The target is a peptidase A2 domain-containing protein from Bacteroidota.

Target sequence: MAKKKVDTVVKLSIENMEKSGHHLFLNLKINGKRCRFLLDTGASKTVIGKEWFEKNIGKEKLKTIKQETSGLHSVVSESYYGKIDLLELGSLQVKKYTSAVVELAHVNGMYSKFKIKKISGILGSDLLLQLNAVIDYKNATLTLS

Starting minibinder: QSSPESLKKLLEFLKSFFEKFYKGRFAPGLAKLSEETKKLIEENKEAVNRRFARRSPSVKFFFQQLLDKNGVKFELKFQ

Structure prediction before any mutation:
């Protein structure tokens, strides 16, 4: 029996950061836990905050990739990733998802200055494309399928 | 200050940053910038702002984090 595609609609919170423009946020769940995410079409990859990941999933579940680079006065840094069992965006589910994991303390420090609630991750183009996202500013919604 | 050579080096650095960001280095790690790179950024603020003018919040946030962690006294415009 073929399953019919059913769109899900997730509410967006639109926050004005004065001269920084408007930022879009949504709530979603990771392994059943409610999380606040920044919606960013300009981020190539979805990311989960390292502090949140360590607290809620476990530091031992983080994997590290070291990349060496010798150009332009930059020193190689570490990248992290980790697997989650379930990502829920409204009624839509993404199972066994491997996410980048990054420190968000500086981002949340910036948001704190504008009295904007901290985020636990950033929803990026990879999932937005995969989930056929439609961003509706008029109605402040994200439609996924 | 904004010699053609200096600007070229700055643009090469920014290109490297964007490449790492968009290749899924999710944020530039806590890379340590050379003193030359810090000086290039501080001496070419207008050029840096132009390169970030049309970039998303995430790219700007992570670049600003890189600057702050390296003691670069420069704040990106988010307009």
């Amino acid at each position: 029996m073929a399953k019919k595609k059913v769109d899900t609609v997730v509410k967006l919170s639109i926050e004005n950061m004065e001269k920084s423009g408007h930022h879009l946020f949504l709530n979603l769940k990771i392994n059943g836990k409610r999380c606040r995410f920044l919606l960013d079409t300009g981020a190539s990859k979805t990311v989960i905050g390292k502090e949140w990941f360590e607290k809620n999933i476990g530091k031992e579940k983080l994997k590290t990739i070291k990349q060496e680079t010798s150009g332009l006065h930059s020193v190689v840094s570490e990248s992290y990733y980790g697997k989650i069992d379930l990502l829920e965006l409204g009624s839509l589910q993404v199972k066994k998802y491997t996410s980048a994991v990054v420190e968000l303390a500086h981002v949340n420090g910036m948001y704190s200055k504008f009295k904007i609630k901290k985020i636990s991750g950033i929803l990026g183009s990879d999932l937005l494309l995969q989930l056929n996202a439609v961003i509706d500013y008029k109605n402040a919604t994200l439609t996924l399928s | 200050q904004s010699s053609p050579e200096s600007l070229k080096k700055l643009l090469e650095f920014l290109k490297s940053f964007f490449e790492k960001f968009y290749k899924g280095r999710f944020a530039p790690g806590l890379a340590k910038l050379s003193e030359e790179t810090k000086k290039l950024i501080e001496e070419n603020k207008e050029a840096v702002n132009r390169r970030f003018a049309r970039r998303s919040p995430s790219v700007k946030f992570f670049f600003q984090q890189l600057l702050d962690k390296n003691g670069v006294k420069f704040e990106l415009k988010f307009q």

All structures and outcomes here are computed predictions, not experimental measurements.

Suppose the binder takes on K32Y and F78L. Would that be an upgrade for predicted binding? No, a downgrade, and the starting design remains the current lead. In that design, K32 only grazes the target's S74 and V75, while F78 rests against its S20. The variant has no reliable modelled pose, so its contacts are unknown. Leucine may cover less surface than the ring, but either mutation could be responsible.

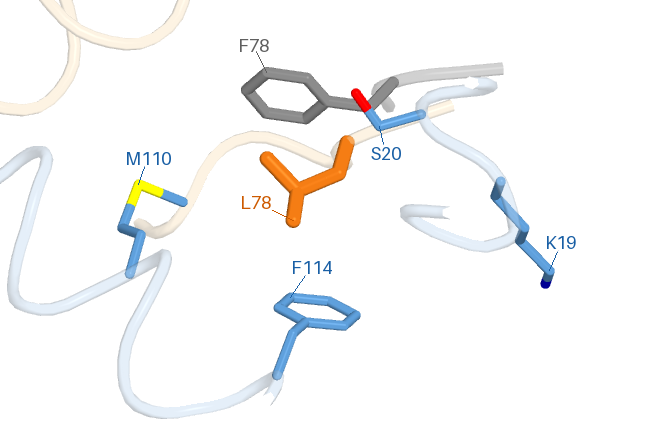
F78L beside target K19, S20, M110 and F114, with the old side chain gray, the new one orange and target residues blue. These views use one predicted model apiece and draw its polar contacts as dashes; the description keeps to bonds found in a majority of the models.

Do G29P, S58G and F62I leave predicted binding unchanged? No, it goes down, and the current lead stays. G29 has no lasting target contact, but S58 hydrogen-bonds to the target's D40 through both backbone and side chain, and F62 lies against its V102 and I122. The variant cannot be placed with confidence. Glycine removes a hydroxyl and isoleucine an aromatic ring, both plausible costs, while proline may strain the second helix.

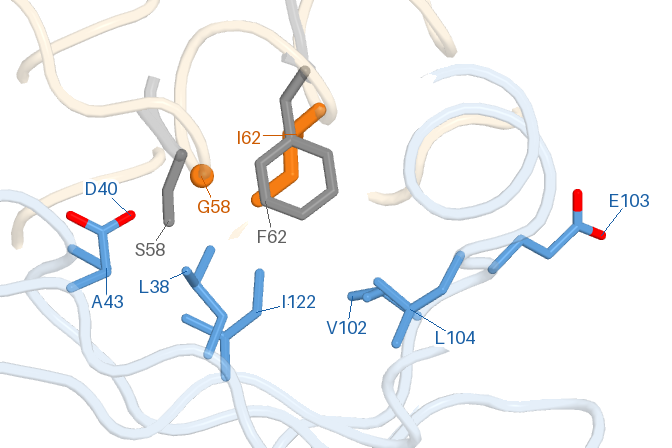
S58G and F62I near target D40, V102 and I122.

Do K20L, R25E and L30N sacrifice predicted binding strength? No, strength improves, and this variant becomes the current lead. Leucine at 20 keeps lysine's contact with the target's T69, without the charge. R25 packs against and hydrogen-bonds to the target's Q67, whereas E25 bonds to it through the backbone. Position 30 stays peripheral, shifting from the target's S77 toward V76, E78 and Y80. Asparagine may suit that partly polar edge, though the contacts single out no cause.

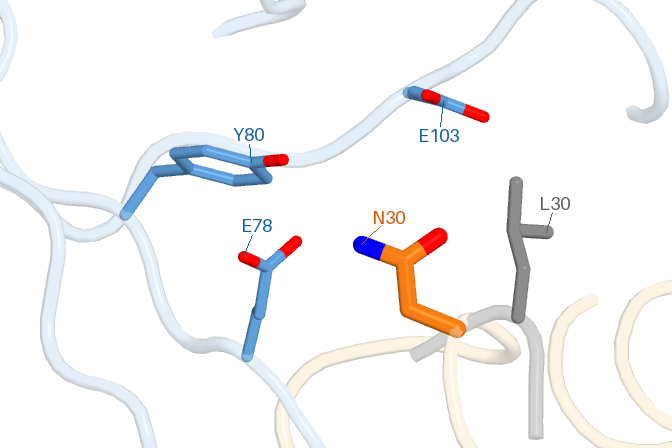
L30N near target E78, Y80 and E103.

What do Y22G and T37E do to the modelled interaction? They tighten it, and both are carried forward. Position 22 hydrogen-bonds to the target's S44 through its backbone, which glycine still does. T37 hardly reaches the target's H73, but the longer glutamate settles against it, a plausible source of the gain. Elsewhere, binder Q64 moves from target H106 to M110, binder Q79 gains a backbone bond with target K19, and binder F62 loses target L104 and I122.

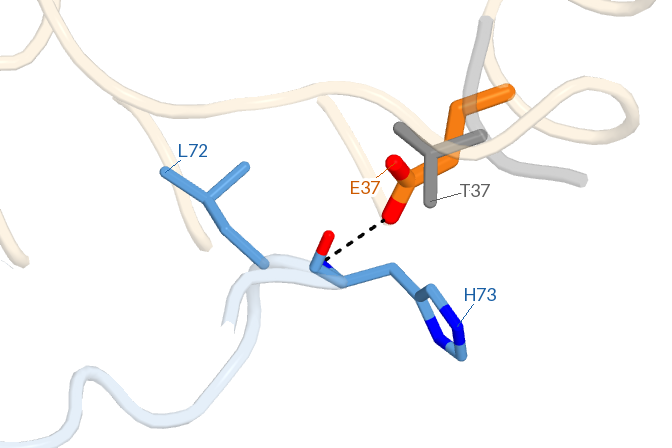
T37E beside target L72 and H73.

Gain, loss or no change from F21V and F62L? A large predicted loss, so neither is kept. Position 21 only brushes the target's S44 with either side chain. F62 sits against the target's V102 and V107, whereas L62 holds no consistent contact, suggesting that leucine cannot fill this hydrophobic patch. New contacts elsewhere, including a hydrogen bond from binder Q65 to target E103, do not compensate. F21V may share the blame.

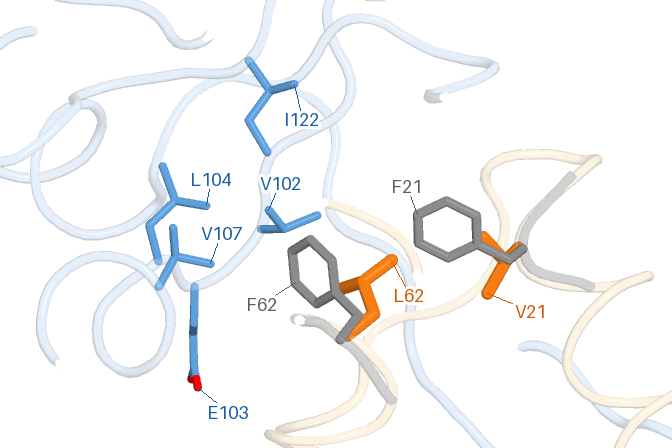
F62L and F21V, shown with target V102, L104, V107 and I122.

Would swapping in F61L and E75K be an upgrade for computed binding? Yes, an upgrade, giving a new current lead. In the fifth helix, L61 keeps the ring's contacts with the target's H23, V107, M110 and Y111, giving up only M17. Position 75 stays clear of the target. Binder F62 trades target V102 for I122, while binder S34 and Q79 lose their links to target H73 and K19. Leucine appears sufficient for this pocket, though the contacts do not clearly explain the gain.

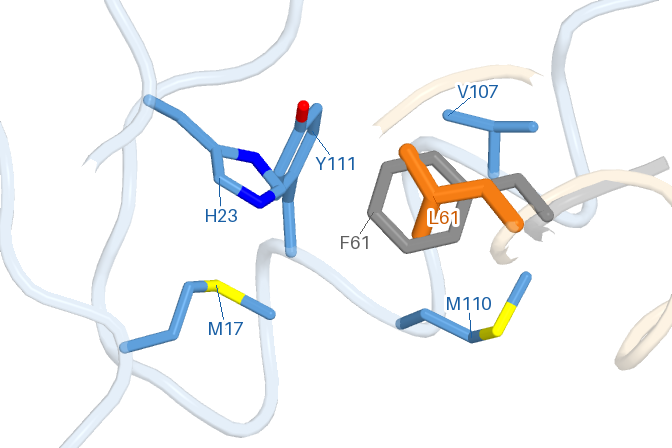
F61L among target M17, H23, V107, M110 and Y111.

Is predicted binding unchanged by K23Y, E25S and F62L? No, it falls sharply, and the variant is set aside. In the current lead, K23 skims the target's S44 and K45, E25 skims its Q67, and F62 packs against its V107 and I122. No dependable pose emerges for the variant. F62L again accompanies a large loss, which points toward a need for the ring without isolating it.

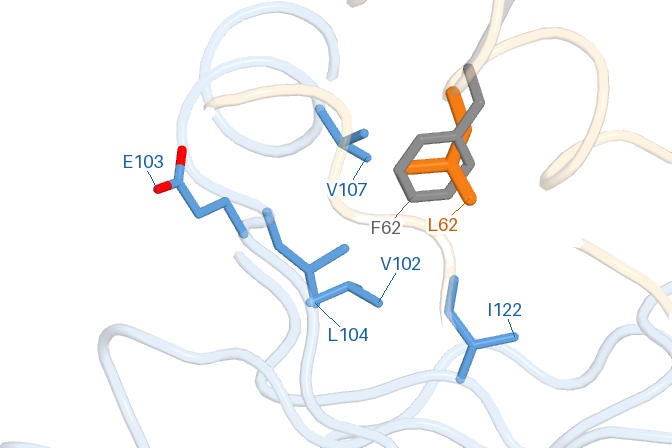
F62L near target V102, V107 and I122.

Do A31I and D68E sacrifice modelled binding strength? Yes, a great deal of it, so the current lead stands. A31 lies just within reach of the target's L72 and S74, while D68 both packs against and hydrogen-bonds to its H106. The variant's placement is uncertain. Glutamate keeps the charge but may push the carboxylate past the histidine, or the bulkier isoleucine may crowd the target loop.

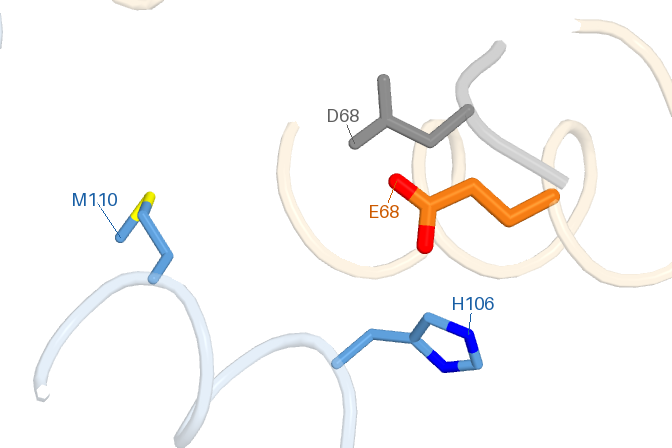
D68E beside target H106 and M110.

How do F21W and L61N affect the predicted interaction? They loosen it greatly and are dropped. F21 makes only glancing contact with the target's G42, A43 and S44, whereas L61 nestles among its H23, V107, M110 and Y111. There is no trustworthy pose to compare. Asparagine is close to leucine in size, but its polar amide probably suits this largely hydrophobic pocket poorly. Tryptophan's bulk could also interfere.

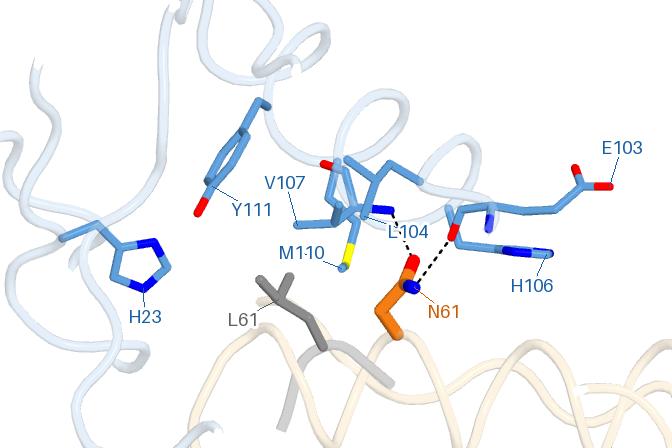
L61N among target H23, V107, M110 and Y111.

Do K23Q and Q65H bring a gain, a loss or no change? A large computed loss, leaving the current lead in place. K23 sits at the fringe of the target's S44 and K45, and Q65 lies against its H106. The variant finds no convincing pose. A rigid histidine may fit there less well than flexible glutamine, though losing the lysine could matter too.

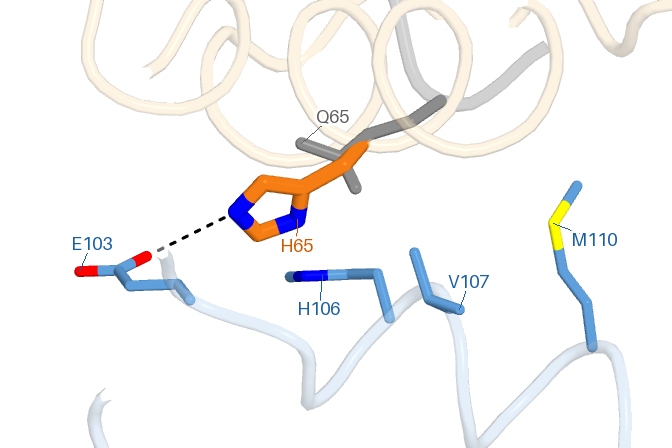
Q65H near target E103, H106, V107 and M110.

Suppose F13N and F21R go in. Is that an upgrade for predicted binding? No, a steep downgrade, and neither stays. F13 packs against the target's L72, whereas N13 contacts G71 and hydrogen-bonds to its backbone. R21 leaves the target's G42 to S44 stretch and just reaches K45. Binder F17 takes over the L72 contact, but binder G22 and G24 both lose their backbone bonds to target S44. Removing two rings may unsettle the first helix. Every replacement of F21 so far accompanies a large loss, hinting at a structural role.

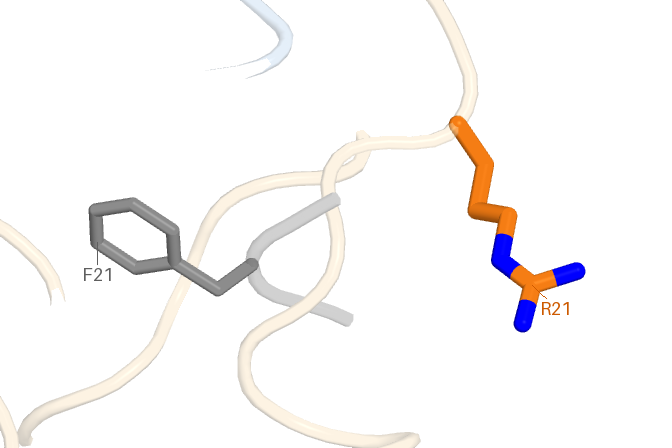
F21R, with the earlier binder laid onto the variant's pose and no target residue close enough to draw.

Do F26L and Q65E leave modelled binding as it is? No, it drops steeply, so the current lead is retained. F26 rests on the target's V47 and V102, and Q65 on its H106. The variant's pose is unresolved. Leucine may be too small to span both valines, and glutamate could bring negative charge near the target's E103. Their effects cannot be separated.

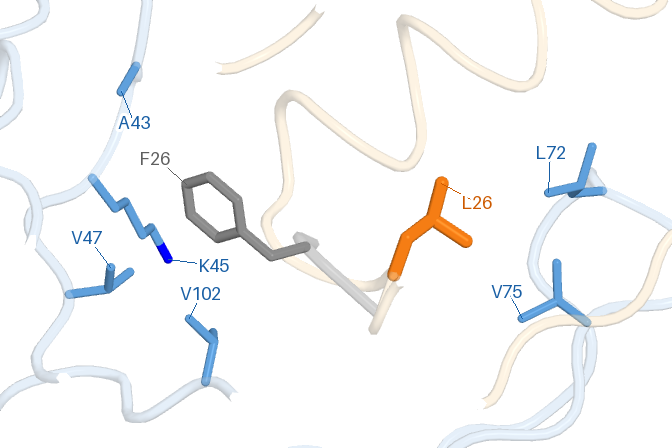
F26L near target V47, L72 and V102, with the variant laid onto the earlier design's pose.

Is predicted strength sacrificed by A27G and V59A? No, it improves, and this variant takes over as the current lead. A27 scarcely meets the target's S77, and V59 scarcely meets its G42. Neither smaller replacement keeps a regular contact, but binder A31 now packs against the target's L72. Trimming these side chains may let the binder settle closer, though neither mutation can be credited alone.

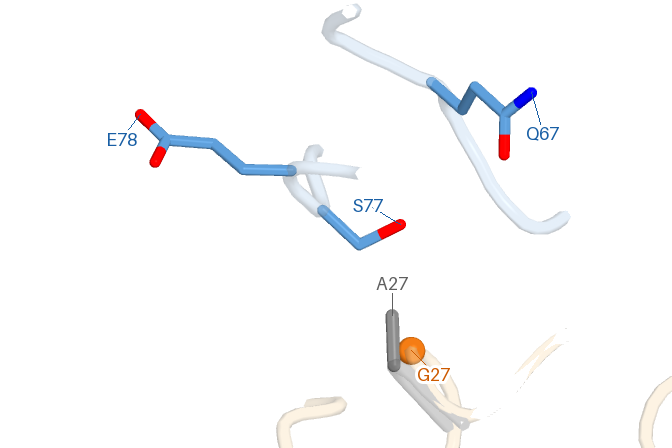
A27G near target Q67, S77 and E78.

What do N49Q and R51Q do to the computed interaction? Nothing notable; it holds, and the current lead is kept. Both positions lie in the fourth helix and make no sustained target contact before or after. Polar substitutions away from the interface plausibly matter little, even when one removes a charge.

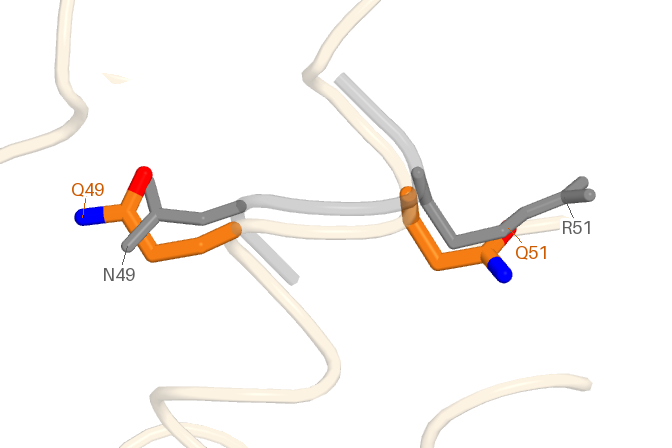
N49Q and R51Q, with no target residue close enough to draw.

Gain, loss or no change from L10A and N49Q? Essentially no predicted change, so they are not adopted. Neither position engages the target with either side chain. Binder A31 loses its contact with the target's L72, which suggests that this contact alone is not decisive.

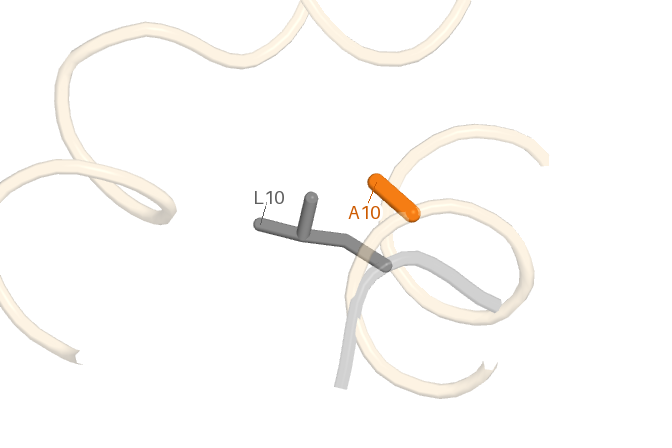
L10A, with no target residue close enough to draw.

Would N30F and F62A be an upgrade for expected binding? No, a severe downgrade, and both are discarded. N30 only brushes the target's E103, while F62 is seated against its V107 and I122. The variant yields no credible pose. Alanine would probably leave that hydrophobic patch uncovered, consistent with the losses seen alongside isoleucine and leucine, although the new ring at 30 may also disrupt the fit.

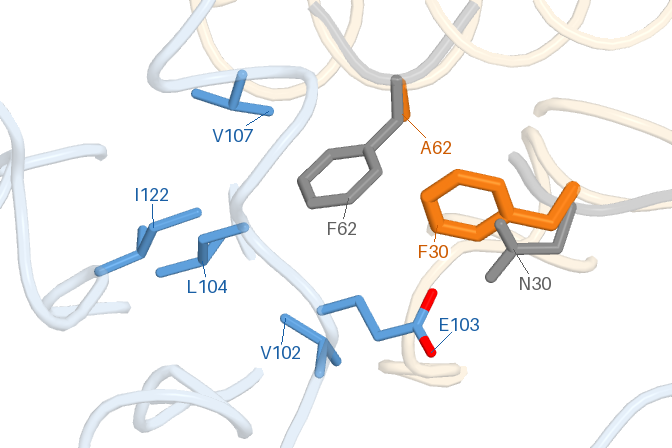
N30F and F62A with target V102, E103, V107 and I122, the variant laid onto the earlier design's pose.

Do N49Q, R51Q and L67A leave predicted binding unchanged? Yes, about unchanged, and the current lead stays. None of these positions has a persistent target contact before or after, so L67 seems dispensable despite sitting in the contact-rich fifth helix. Binder A31 slips off target L72 and binder L61 off target H23, with no evident cost.

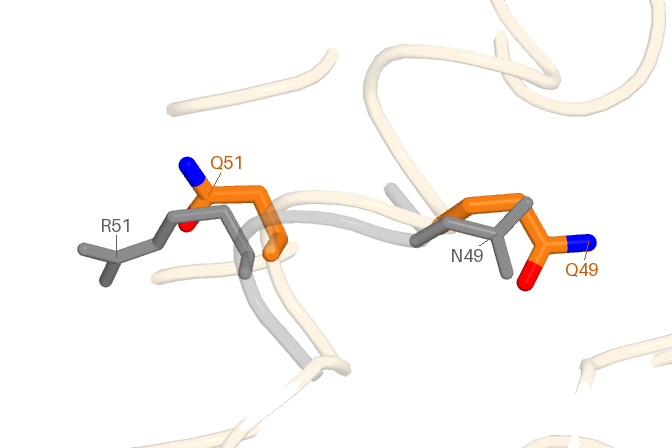
N49Q and R51Q, with no target residue near enough to appear.

The best design overall carries K20L, Y22G, R25E, A27G, L30N, T37E, V59A, F61L and E75K. It is predicted to bind far better than the starting design, with a confidently modelled interface.

Final minibinder: QSSPESLKKLLEFLKSFFELFGKGEFGPGNAKLSEEEKKLIEENKEAVNRRFARRSPSAKLFFQQLLDKNGVKFKLKFQ

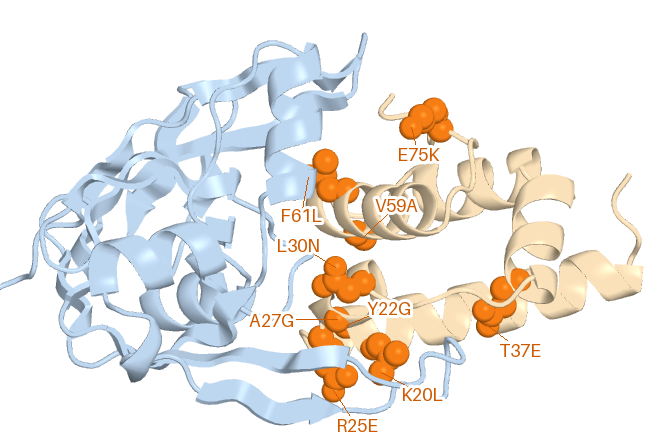
The final complex, with the target pale blue, the binder pale orange and side chains that differ from the start as orange spheres.

The predictions favor a binder that covers the target's hydrophobic patches: leucine at 61 against H23, V107, M110 and Y111, phenylalanine at 62 against V107 and I122, and phenylalanine at 26 against V47 and V102. Nonpolar F13, L20, P28 and A31 gather around the target's L72, and the binder's F78 lies on the target's M17 and E18.

Polar contacts complete the favored interface. The binder's S56 and S58 hydrogen-bond to target D40, and the backbones of its G22 and G24 to target S44. Binder E37 pairs with target H73, while binder Q65 and D68 meet target H106. Small residues suit binder positions 27 and 59, and positions 10, 49, 51 and 67 appear tolerant.

The predictions argue against shrinking F62 or F26, putting a polar residue at 61 or 13, and replacing F21, S58, Q65 or D68. Because every variant combines mutations, each warning is an inference, best supported at positions 62 and 21, where several different replacements all accompany weaker predicted binding.